The target was a DUF5753 domain-containing protein from Mycobacteriaceae, possibly represented by a single domain. Its binding site comprised one face of a helix, an adjoining loop and the edge of a β-strand.

Target sequence: MGLQDDAARMLVEALSRRRLGTSMAHGMTPSVSITAYPHATVYFKLDGLGGLRTEFVFDGRPPEILNYMPTAADADALADYTLKRVAGEGGRPPA

Starting design, an 89-residue minibinder: MLSNKEAQDLIESIVSSEVYSFEELREFAKSLREKNPEADIKVEPKGDKLQVRVEFTYINEDGEPEDVIIDYTVGKNGESTIKLKFFPQ

The predicted pose of the binder on its target:
Amino acid sequence: MGLQDDAARMLVEALSRRRLGTSMAHGMTPSVSITAYPHATVYFKLDGLGGLRTEFVFDGRPPEILNYMPTAADADALADYTLKRVAGEGGRPPA
Amino acid sequence: MLSNKEAQDLIESIVSSEVYSFEELREFAKSLREKNPEADIKVEPKGDKLQVRVEFTYINEDGEPEDVIIDYTVGKNGESTIKLKFFPQ
């Protein structure tokens, strides 16, 4: 209930500090997409064990499954990763 | 003109809001206007949805002015989107 929304909000806040425009959707599966590159989207799903299954989708490729919790450190790392992917630079997904 | 901290605090307050209906969105827009006199806030229907557009200018961390547009849209079924755009001046 709050976990997925918290994860989305924290990512949006981290991306906004980096001045990257976003679109955050609420609903059954909260998501954050990049306004200037909407084929980069993060979905926050429940893993069935009380945690998150965070999926990074880029250019229609199979989702990358990320170990992301709604913490400041994880949100900053995912925001950095997202910037690198949108800019065309390869990077490792955050831990 | 907002400082970088004021802009980020405003963004955080919008992003962390829990607005699920047209009535709640209108009340939220009224609250935003009262608290943020330097922001331009418009409430407009968009098809079968209601949208609040928040526009402001702030001084970014590089000391340069930037415009921000935030569109907060709520549907009849409680779905919503929040869209942020940053425009260097």
């Amino acid at each position: 209930m709050g976990l997925q929304d918290d994860a989305a909000r924290m990512l949006v806040e981290a991306l906004s500090r980096r001045r990257l425009g976003t679109s955050m959707a609420h609903g059954m599966t909260p998501s954050v997409s990049i306004t200037a590159y909407p084929h980069a989207t993060v979905y926050f799903k429940l893993d069935g064990l009380g945690g998150l299954r965070t999926e990074f989708v880029f250019d229609g490729r199979p989702p990358e499954i990320l170990n992301y919790m709604p913490t400041a450190a994880d949100a900053d790392a995912l925001a950095d990763y997202t910037l690198k992917r949108v800019a065309g630079e390869g990077g490792r997904p955050p831990a | 003109m907002l400082s970088n901290k004021e802009a980020q605090d405003l963004i955080e307050s919008i992003v962390s809001s829990e607005v699920y209906s047209f009535e709640e969105l209108r009340e939220f827009a009224k609250s935003l206007r009262e608290k943020n006199p330097e922001a331009d806030i418009k409430v407009e229907p968009k098809g079968d949805k209601l949208q609040v557009r928040v526009e402001f200018t702030y001084i970014n961390e590089d000391g340069e002015p930037e415009d921000v547009i935030i569109d907060y849209t709520v549907g009849k079924n409680g779905e919503s989107t929040i869209k942020l755009k940053f425009f260097p001046q």

All structures and outcomes were computed rather than measured, so every effect on binding is a prediction.

In the starting model, the binder's fourth strand paired with target residues Thr22 to His26. Its first helix lay against the target helix, from Arg9 to Arg17, and binder Asp62 and Glu66 formed salt bridges with target Arg19 in the loop. Every mutation below was made in the binder, and each variant was compared with the parent, the best design up to that point.

## Leucine at 86

The p.Phe86Leu variant ranked far worse and yielded no reliable complex. Binder Phe86, on the fourth strand, had rested against target Ser16, Arg19, Leu20 and Gly21, where the helix runs into the loop. Leucine is hydrophobic too, but probably could not cover this surface as a broad, flat ring did.

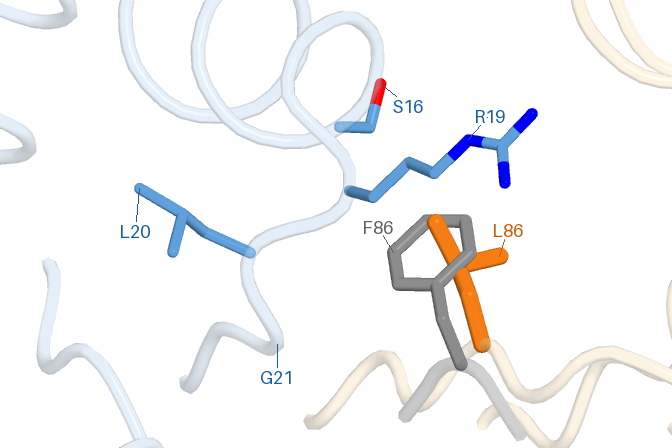
Binder p.Phe86Leu near target Ser16, Arg19, Leu20 and Gly21, with the old side chain gray, the new one orange and target residues blue. Dashes in these pictures mark polar contacts in a single prediction; the text follows the consensus of the predictions, so the two can differ.

## Positions 84 and 86

Together, p.Leu84Phe and p.Phe86Val were predicted to be strongly deleterious. Binder Leu84 had touched target Val12 and made a backbone hydrogen bond to target Thr22. A ring at 84 did not appear to replace the one at 86, although without a dependable pose the two effects could not be separated.

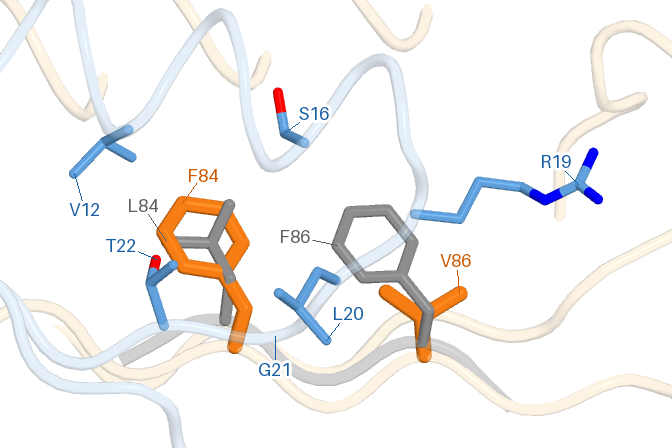
Mutations p.Leu84Phe and p.Phe86Val, overlaid on the parent's pose, near target Val12, Ser16 and Arg19 to Thr22.

## Isoleucine at 86

For p.Phe86Ile, the predicted effect was strongly negative, and the binder's placement became uncertain. Isoleucine generally suits β-strands, so lost coverage of the target loop was a likelier explanation than poor strand formation.

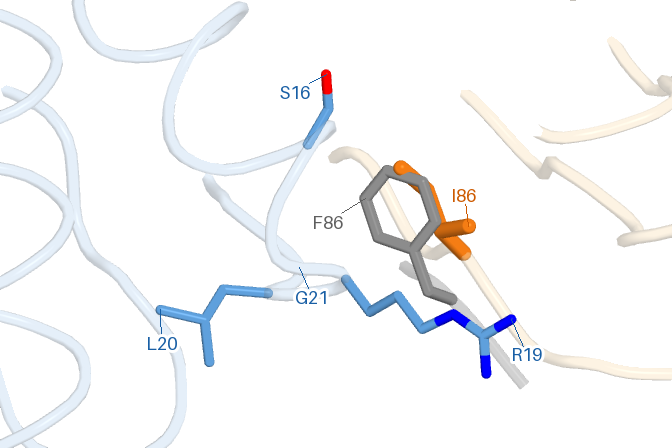
Mutation p.Phe86Ile near target Ser16, Arg19, Leu20 and Gly21.

## Positions 15 and 60

Combining p.Val15Ala with p.Asn60Gly ranked far worse, with no credible docking. Val15, in the binder's first helix, had contacted target Arg9, Val12 and Met24, while Asn60, in its second strand, had touched target Arg19. Both mutations removed packing atoms, and glycine may also have loosened the strand.

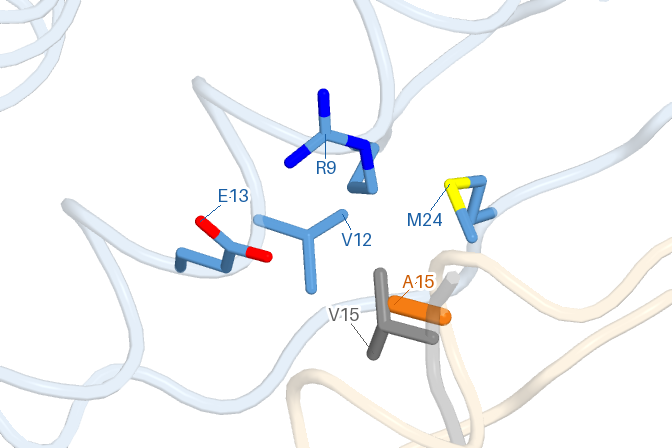
Mutation p.Val15Ala near target Arg9, Val12, Glu13 and Met24.

## Histidine at 86

The mutation p.Phe86His was predicted to be highly deleterious and left the complex poorly defined. Histidine retained a flat ring, but a smaller, more polar one, suggesting that the surface around target Leu20 favored phenylalanine's size and hydrophobicity.

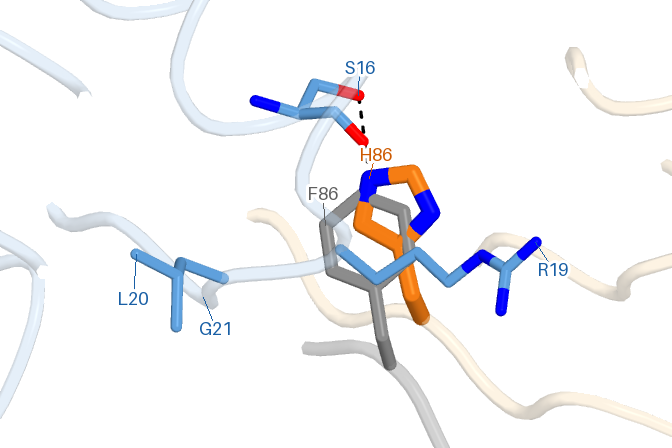
Mutation p.Phe86His near target Ser16, Arg19, Leu20 and Gly21.

## Positions 16 and 83

The variant carrying p.Ser16Gly and p.Lys83Thr ranked better and became the parent. Binder residue 16, in the first helix, only grazed target Arg9 before and after. On the pairing strand, Thr83 kept lysine's contact with target Ser23 and added a hydrogen bond to it. That bond and threonine's preference for strands may have helped, but neither mutation was tested alone.

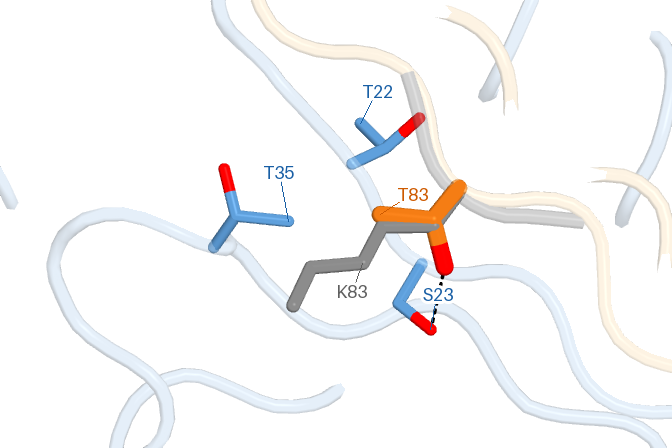
Mutation p.Lys83Thr near target Thr22, Ser23 and Thr35.

## Aspartate at 85, threonine at 86

With p.Lys85Asp and p.Phe86Thr, the predicted effect was strongly negative, and no trustworthy pose emerged. Binder Lys85 had only brushed target Gly21 and Thr35. Losing the neighboring ring could have sufficed, although aspartate also reversed a charge and is a poor strand former.

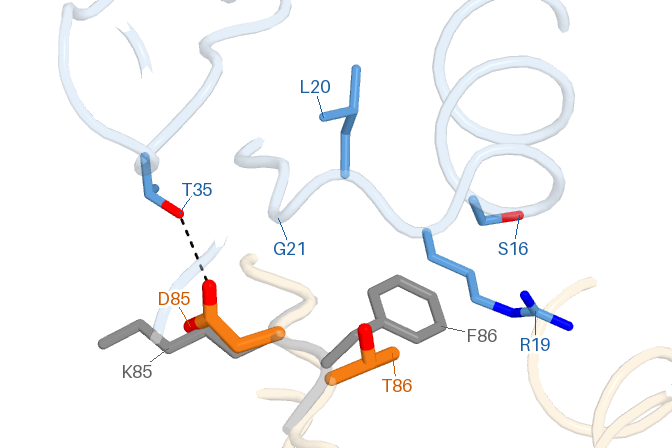
Mutations p.Lys85Asp and p.Phe86Thr near target Ser16, Arg19 to Gly21 and Thr35.

## Serine at 85, leucine at 86

The pair p.Lys85Ser and p.Phe86Leu ranked worse. This time the complex remained interpretable: binder Leu86 touched target Arg19 but no longer Ser16, Leu20 or Gly21. Binder Ser85 made no consistent contact, and Leu84 gained one with target Ser16. The model supported the inference that leucine covered too little of the loop.

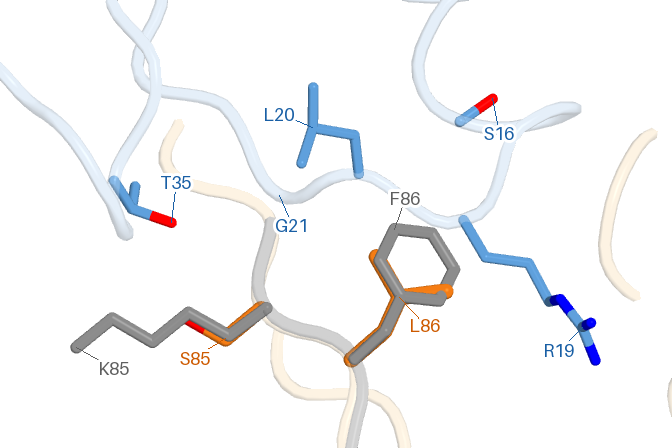
Mutations p.Lys85Ser and p.Phe86Leu near target Ser16, Arg19 to Gly21 and Thr35.

## Positions 11 and 84

Introducing p.Ile11Trp and p.Leu84Asn was predicted to be severely deleterious, leaving no convincing binding mode. Binder Ile11, in the first helix, had lain against target Ser16, and Leu84 had paired with target Thr22. Tryptophan may have crowded the helices, or polar asparagine may have destabilized the strand.

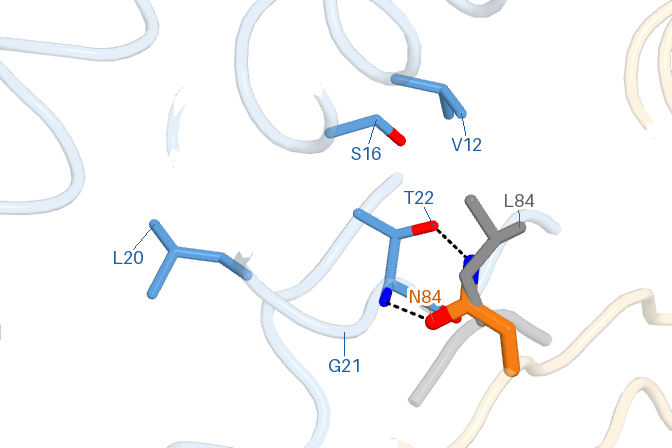
Mutation p.Leu84Asn near target Val12, Ser16 and Leu20 to Thr22.

## Arginine at 85

The predicted effect of p.Lys85Arg was positive, and the mutation was carried forward. Arginine preserved the charge and the faint contact with target Thr35, but lost that with target Gly21. The contacts did not explain the gain.

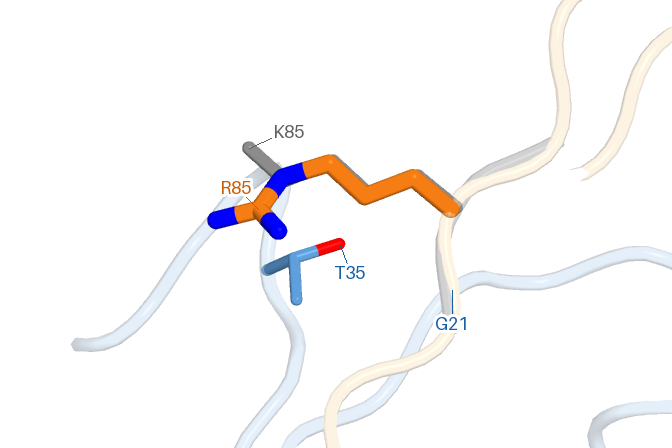
Mutation p.Lys85Arg near target Gly21 and Thr35.

## Positions 12 and 84

Adding p.Glu12Arg and p.Leu84Ile was predicted to be beneficial, and both entered the parent. Glu12, in the binder's first helix, had placed a negative charge beside target Glu13. Arginine turned that repulsion into a salt bridge, though it also approached the positive target Arg17. Binder Ile84 kept the backbone bond to target Thr22, while binder Gln8 lost a hydrogen bond to target Ser16. Charge complementarity was a plausible explanation, but isoleucine's strand preference may have contributed.

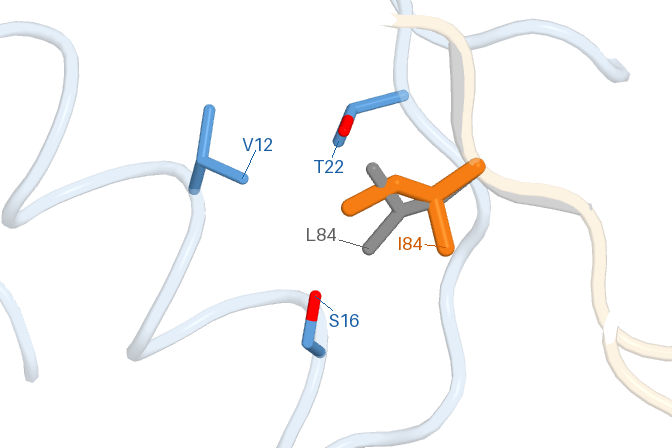
Mutation p.Leu84Ile near target Val12, Ser16 and Thr22.

## Arginine at 66

The p.Glu66Arg variant ranked worse. Glu66, on the binder's third strand, had formed a salt bridge with target Arg19, whereas arginine found no stable contact. Replacing an attractive charge with a repulsive one probably accounted for the decline.

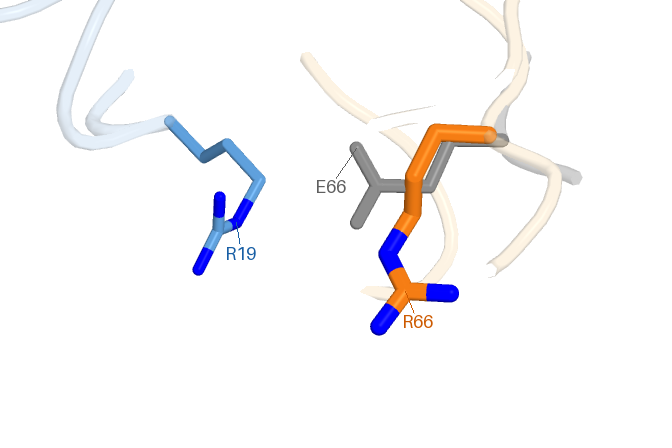
Mutation p.Glu66Arg near target Arg19.

## Positions 8 and 20

Taken together, p.Gln8His and p.Tyr20Phe were predicted to be neutral and were not retained. Gln8, in the binder's first helix, had hydrogen-bonded to the backbone of target Ser16 and touched Arg17. Histidine lay against both without that bond. In a binder loop, Phe20 lost tyrosine's marginal contact with target His26. Neither lost interaction appeared essential.

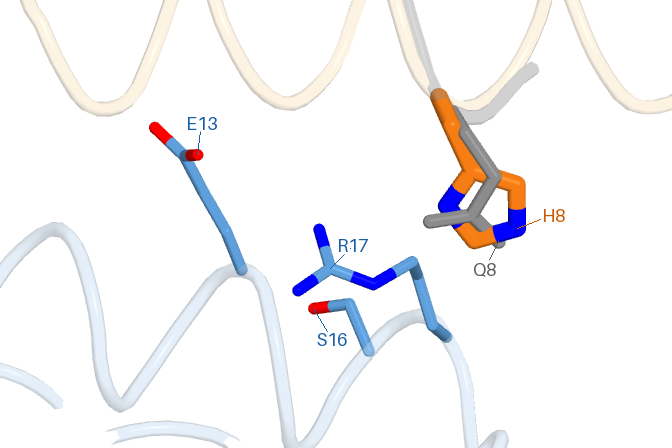
Mutation p.Gln8His near target Glu13, Ser16 and Arg17.

## Positions 11 and 12

For p.Ile11Ser with p.Arg12Lys, the predicted effect was negative. Serine lost isoleucine's packing against target Ser16, and lysine touched target Glu13 without forming the salt bridge. Binder Gln8 also lost its contacts with target Ser16 and Arg17, suggesting a looser fit between the helices that either mutation could have caused.

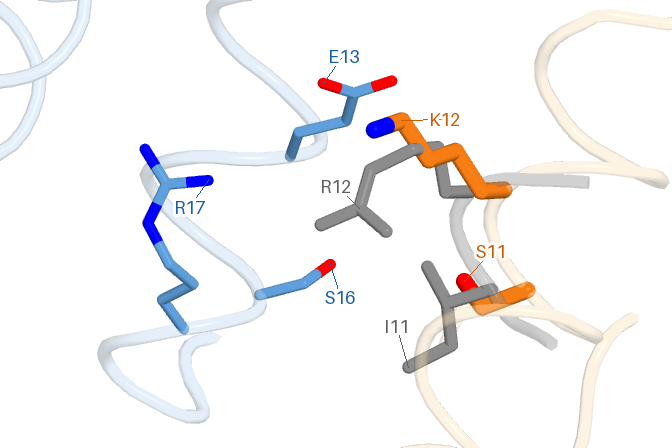
Mutations p.Ile11Ser and p.Arg12Lys near target Glu13, Ser16 and Arg17.

## Glycine at 80

The mutation p.Ser80Gly ranked about the same, so the parent stayed. This strand position kept its backbone hydrogen bond to target His26, an interaction that needs no side chain. Binder Val15 lost contact with target Met24 at no evident cost.

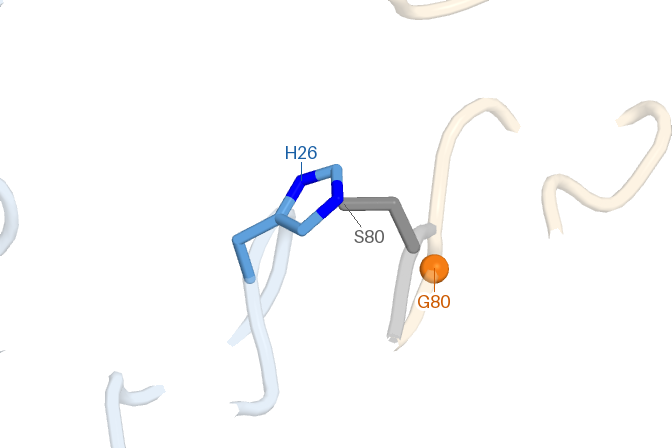
Mutation p.Ser80Gly near target His26.

## Positions 81 and 84

The combination of p.Thr81Lys and p.Ile84Asp ranked far worse and could not be placed reliably. Binder Thr81 had skimmed target Ser23 to Ala25, and Ile84 had paired with target Thr22. Both mutations replaced β-branched strand residues with charged ones, and aspartate may have been especially ill-suited near the hydrophobic target Val12.

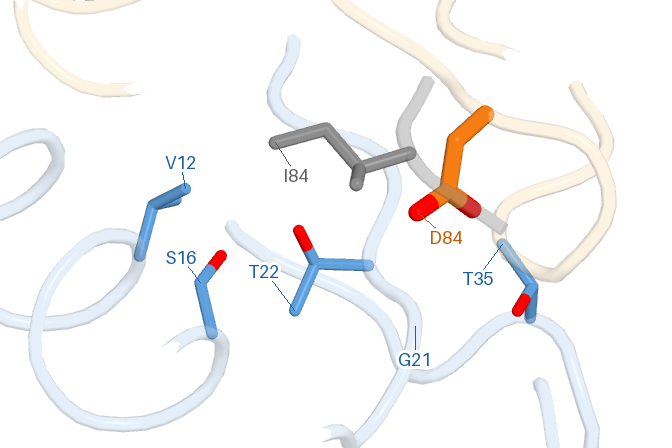
Mutation p.Ile84Asp, overlaid on the parent's pose, near target Val12, Ser16, Gly21, Thr22 and Thr35.

## Positions 16 and 83 revisited

The reversions p.Gly16Ser and p.Thr83Lys were predicted to be neutral and were not adopted. Binder Lys83 lost the hydrogen bond to target Ser23 but touched both it and Thr35. Binder Ser16 grazed target Arg9 and Glu13, and binder Thr81 gained packing on target Ala25. The earlier advantage of glycine and threonine thus seemed to depend on the surrounding sequence.

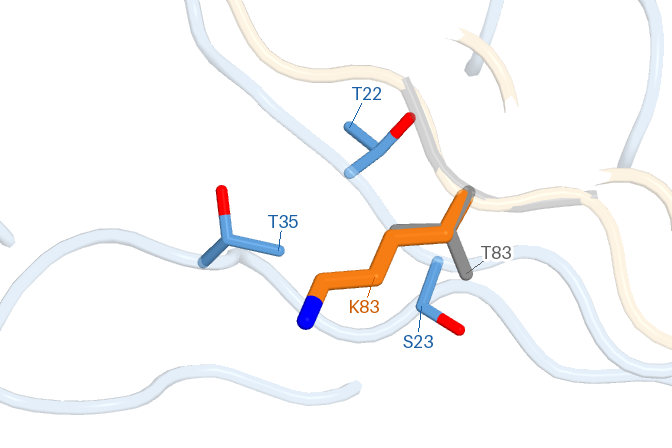
Mutation p.Thr83Lys near target Thr22, Ser23 and Thr35.

## Positions 20 and 62

With p.Tyr20Ile and p.Asp62Glu, both in binder loops, the predicted effect was negligible and the parent was kept. Ile20 lost the light contact with target His26, while Glu62 preserved the salt bridge to target Arg19. Either acidic side chain appeared able to reach that arginine.

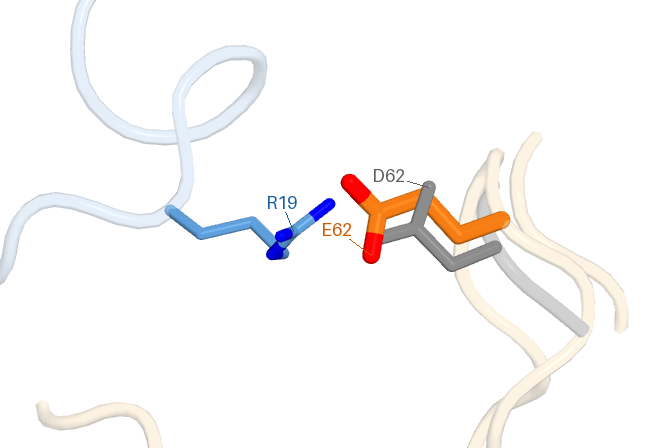
Mutation p.Asp62Glu near target Arg19.

## Positions 82 and 85

The pair p.Ile82Tyr and p.Arg85Gln was predicted to be deleterious. Binder Tyr82 kept the backbone bond to target Met24 and packed against Val12 and Met24, while binder Thr81 gained contact with target Ala25. However, binder Val15 lost target Met24, and Gln85 no longer reached target Thr35. The ring may have displaced existing packing, or the lost charge at 85 may have mattered.

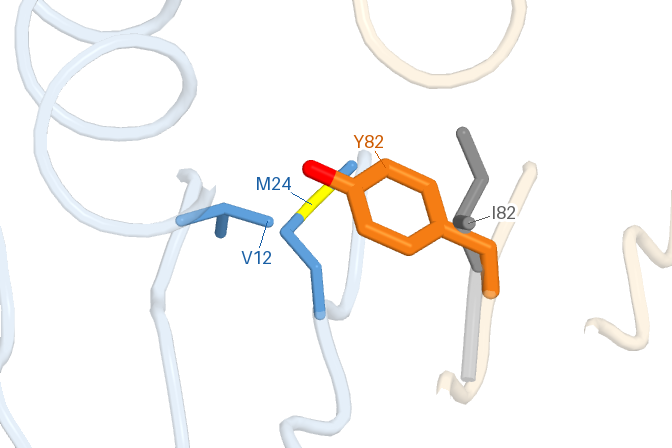
Mutation p.Ile82Tyr near target Val12 and Met24.

## The resulting design

The best design carried p.Glu12Arg, p.Ser16Gly, p.Lys83Thr, p.Leu84Ile and p.Lys85Arg. It ranked far better than the starting design, and its interface was modeled with confidence.

Final sequence: MLSNKEAQDLIRSIVGSEVYSFEELREFAKSLREKNPEADIKVEPKGDKLQVRVEFTYINEDGEPEDVIIDYTVGKNGESTITIRFFPQ

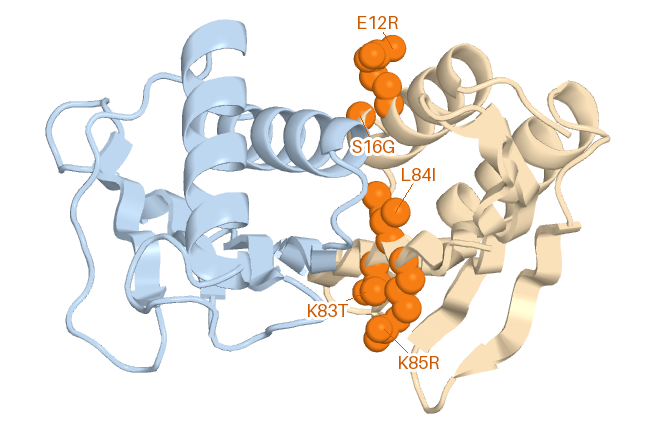
The final complex, with the target pale blue, the binder pale orange and side chains that differ from the start shown as orange spheres.

The predictions favored a binder strand paired through positions 80, 82 and 84 with the backbone of target His26, Met24 and Thr22. The clearest side-chain preference was phenylalanine at binder position 86, spanning target Ser16 and Arg19 to Gly21, since every variant replacing it ranked worse. The favored strand also carried isoleucine at 82 and 84 and arginine at 85, whereas positions 80 and 83 tolerated alternatives.

Beside the strand, the models favored compact hydrophobic residues at binder positions 11 and 15, arginine at 12 opposite target Glu13, and acidic residues at 62 and 66 around target Arg19. They argued against smaller or more polar residues at 86 and a positive charge at 66. On the less certain evidence of paired mutations, they also disfavored polar residues at 84, a bulky ring at 82 and trimming the helix's packing side chains.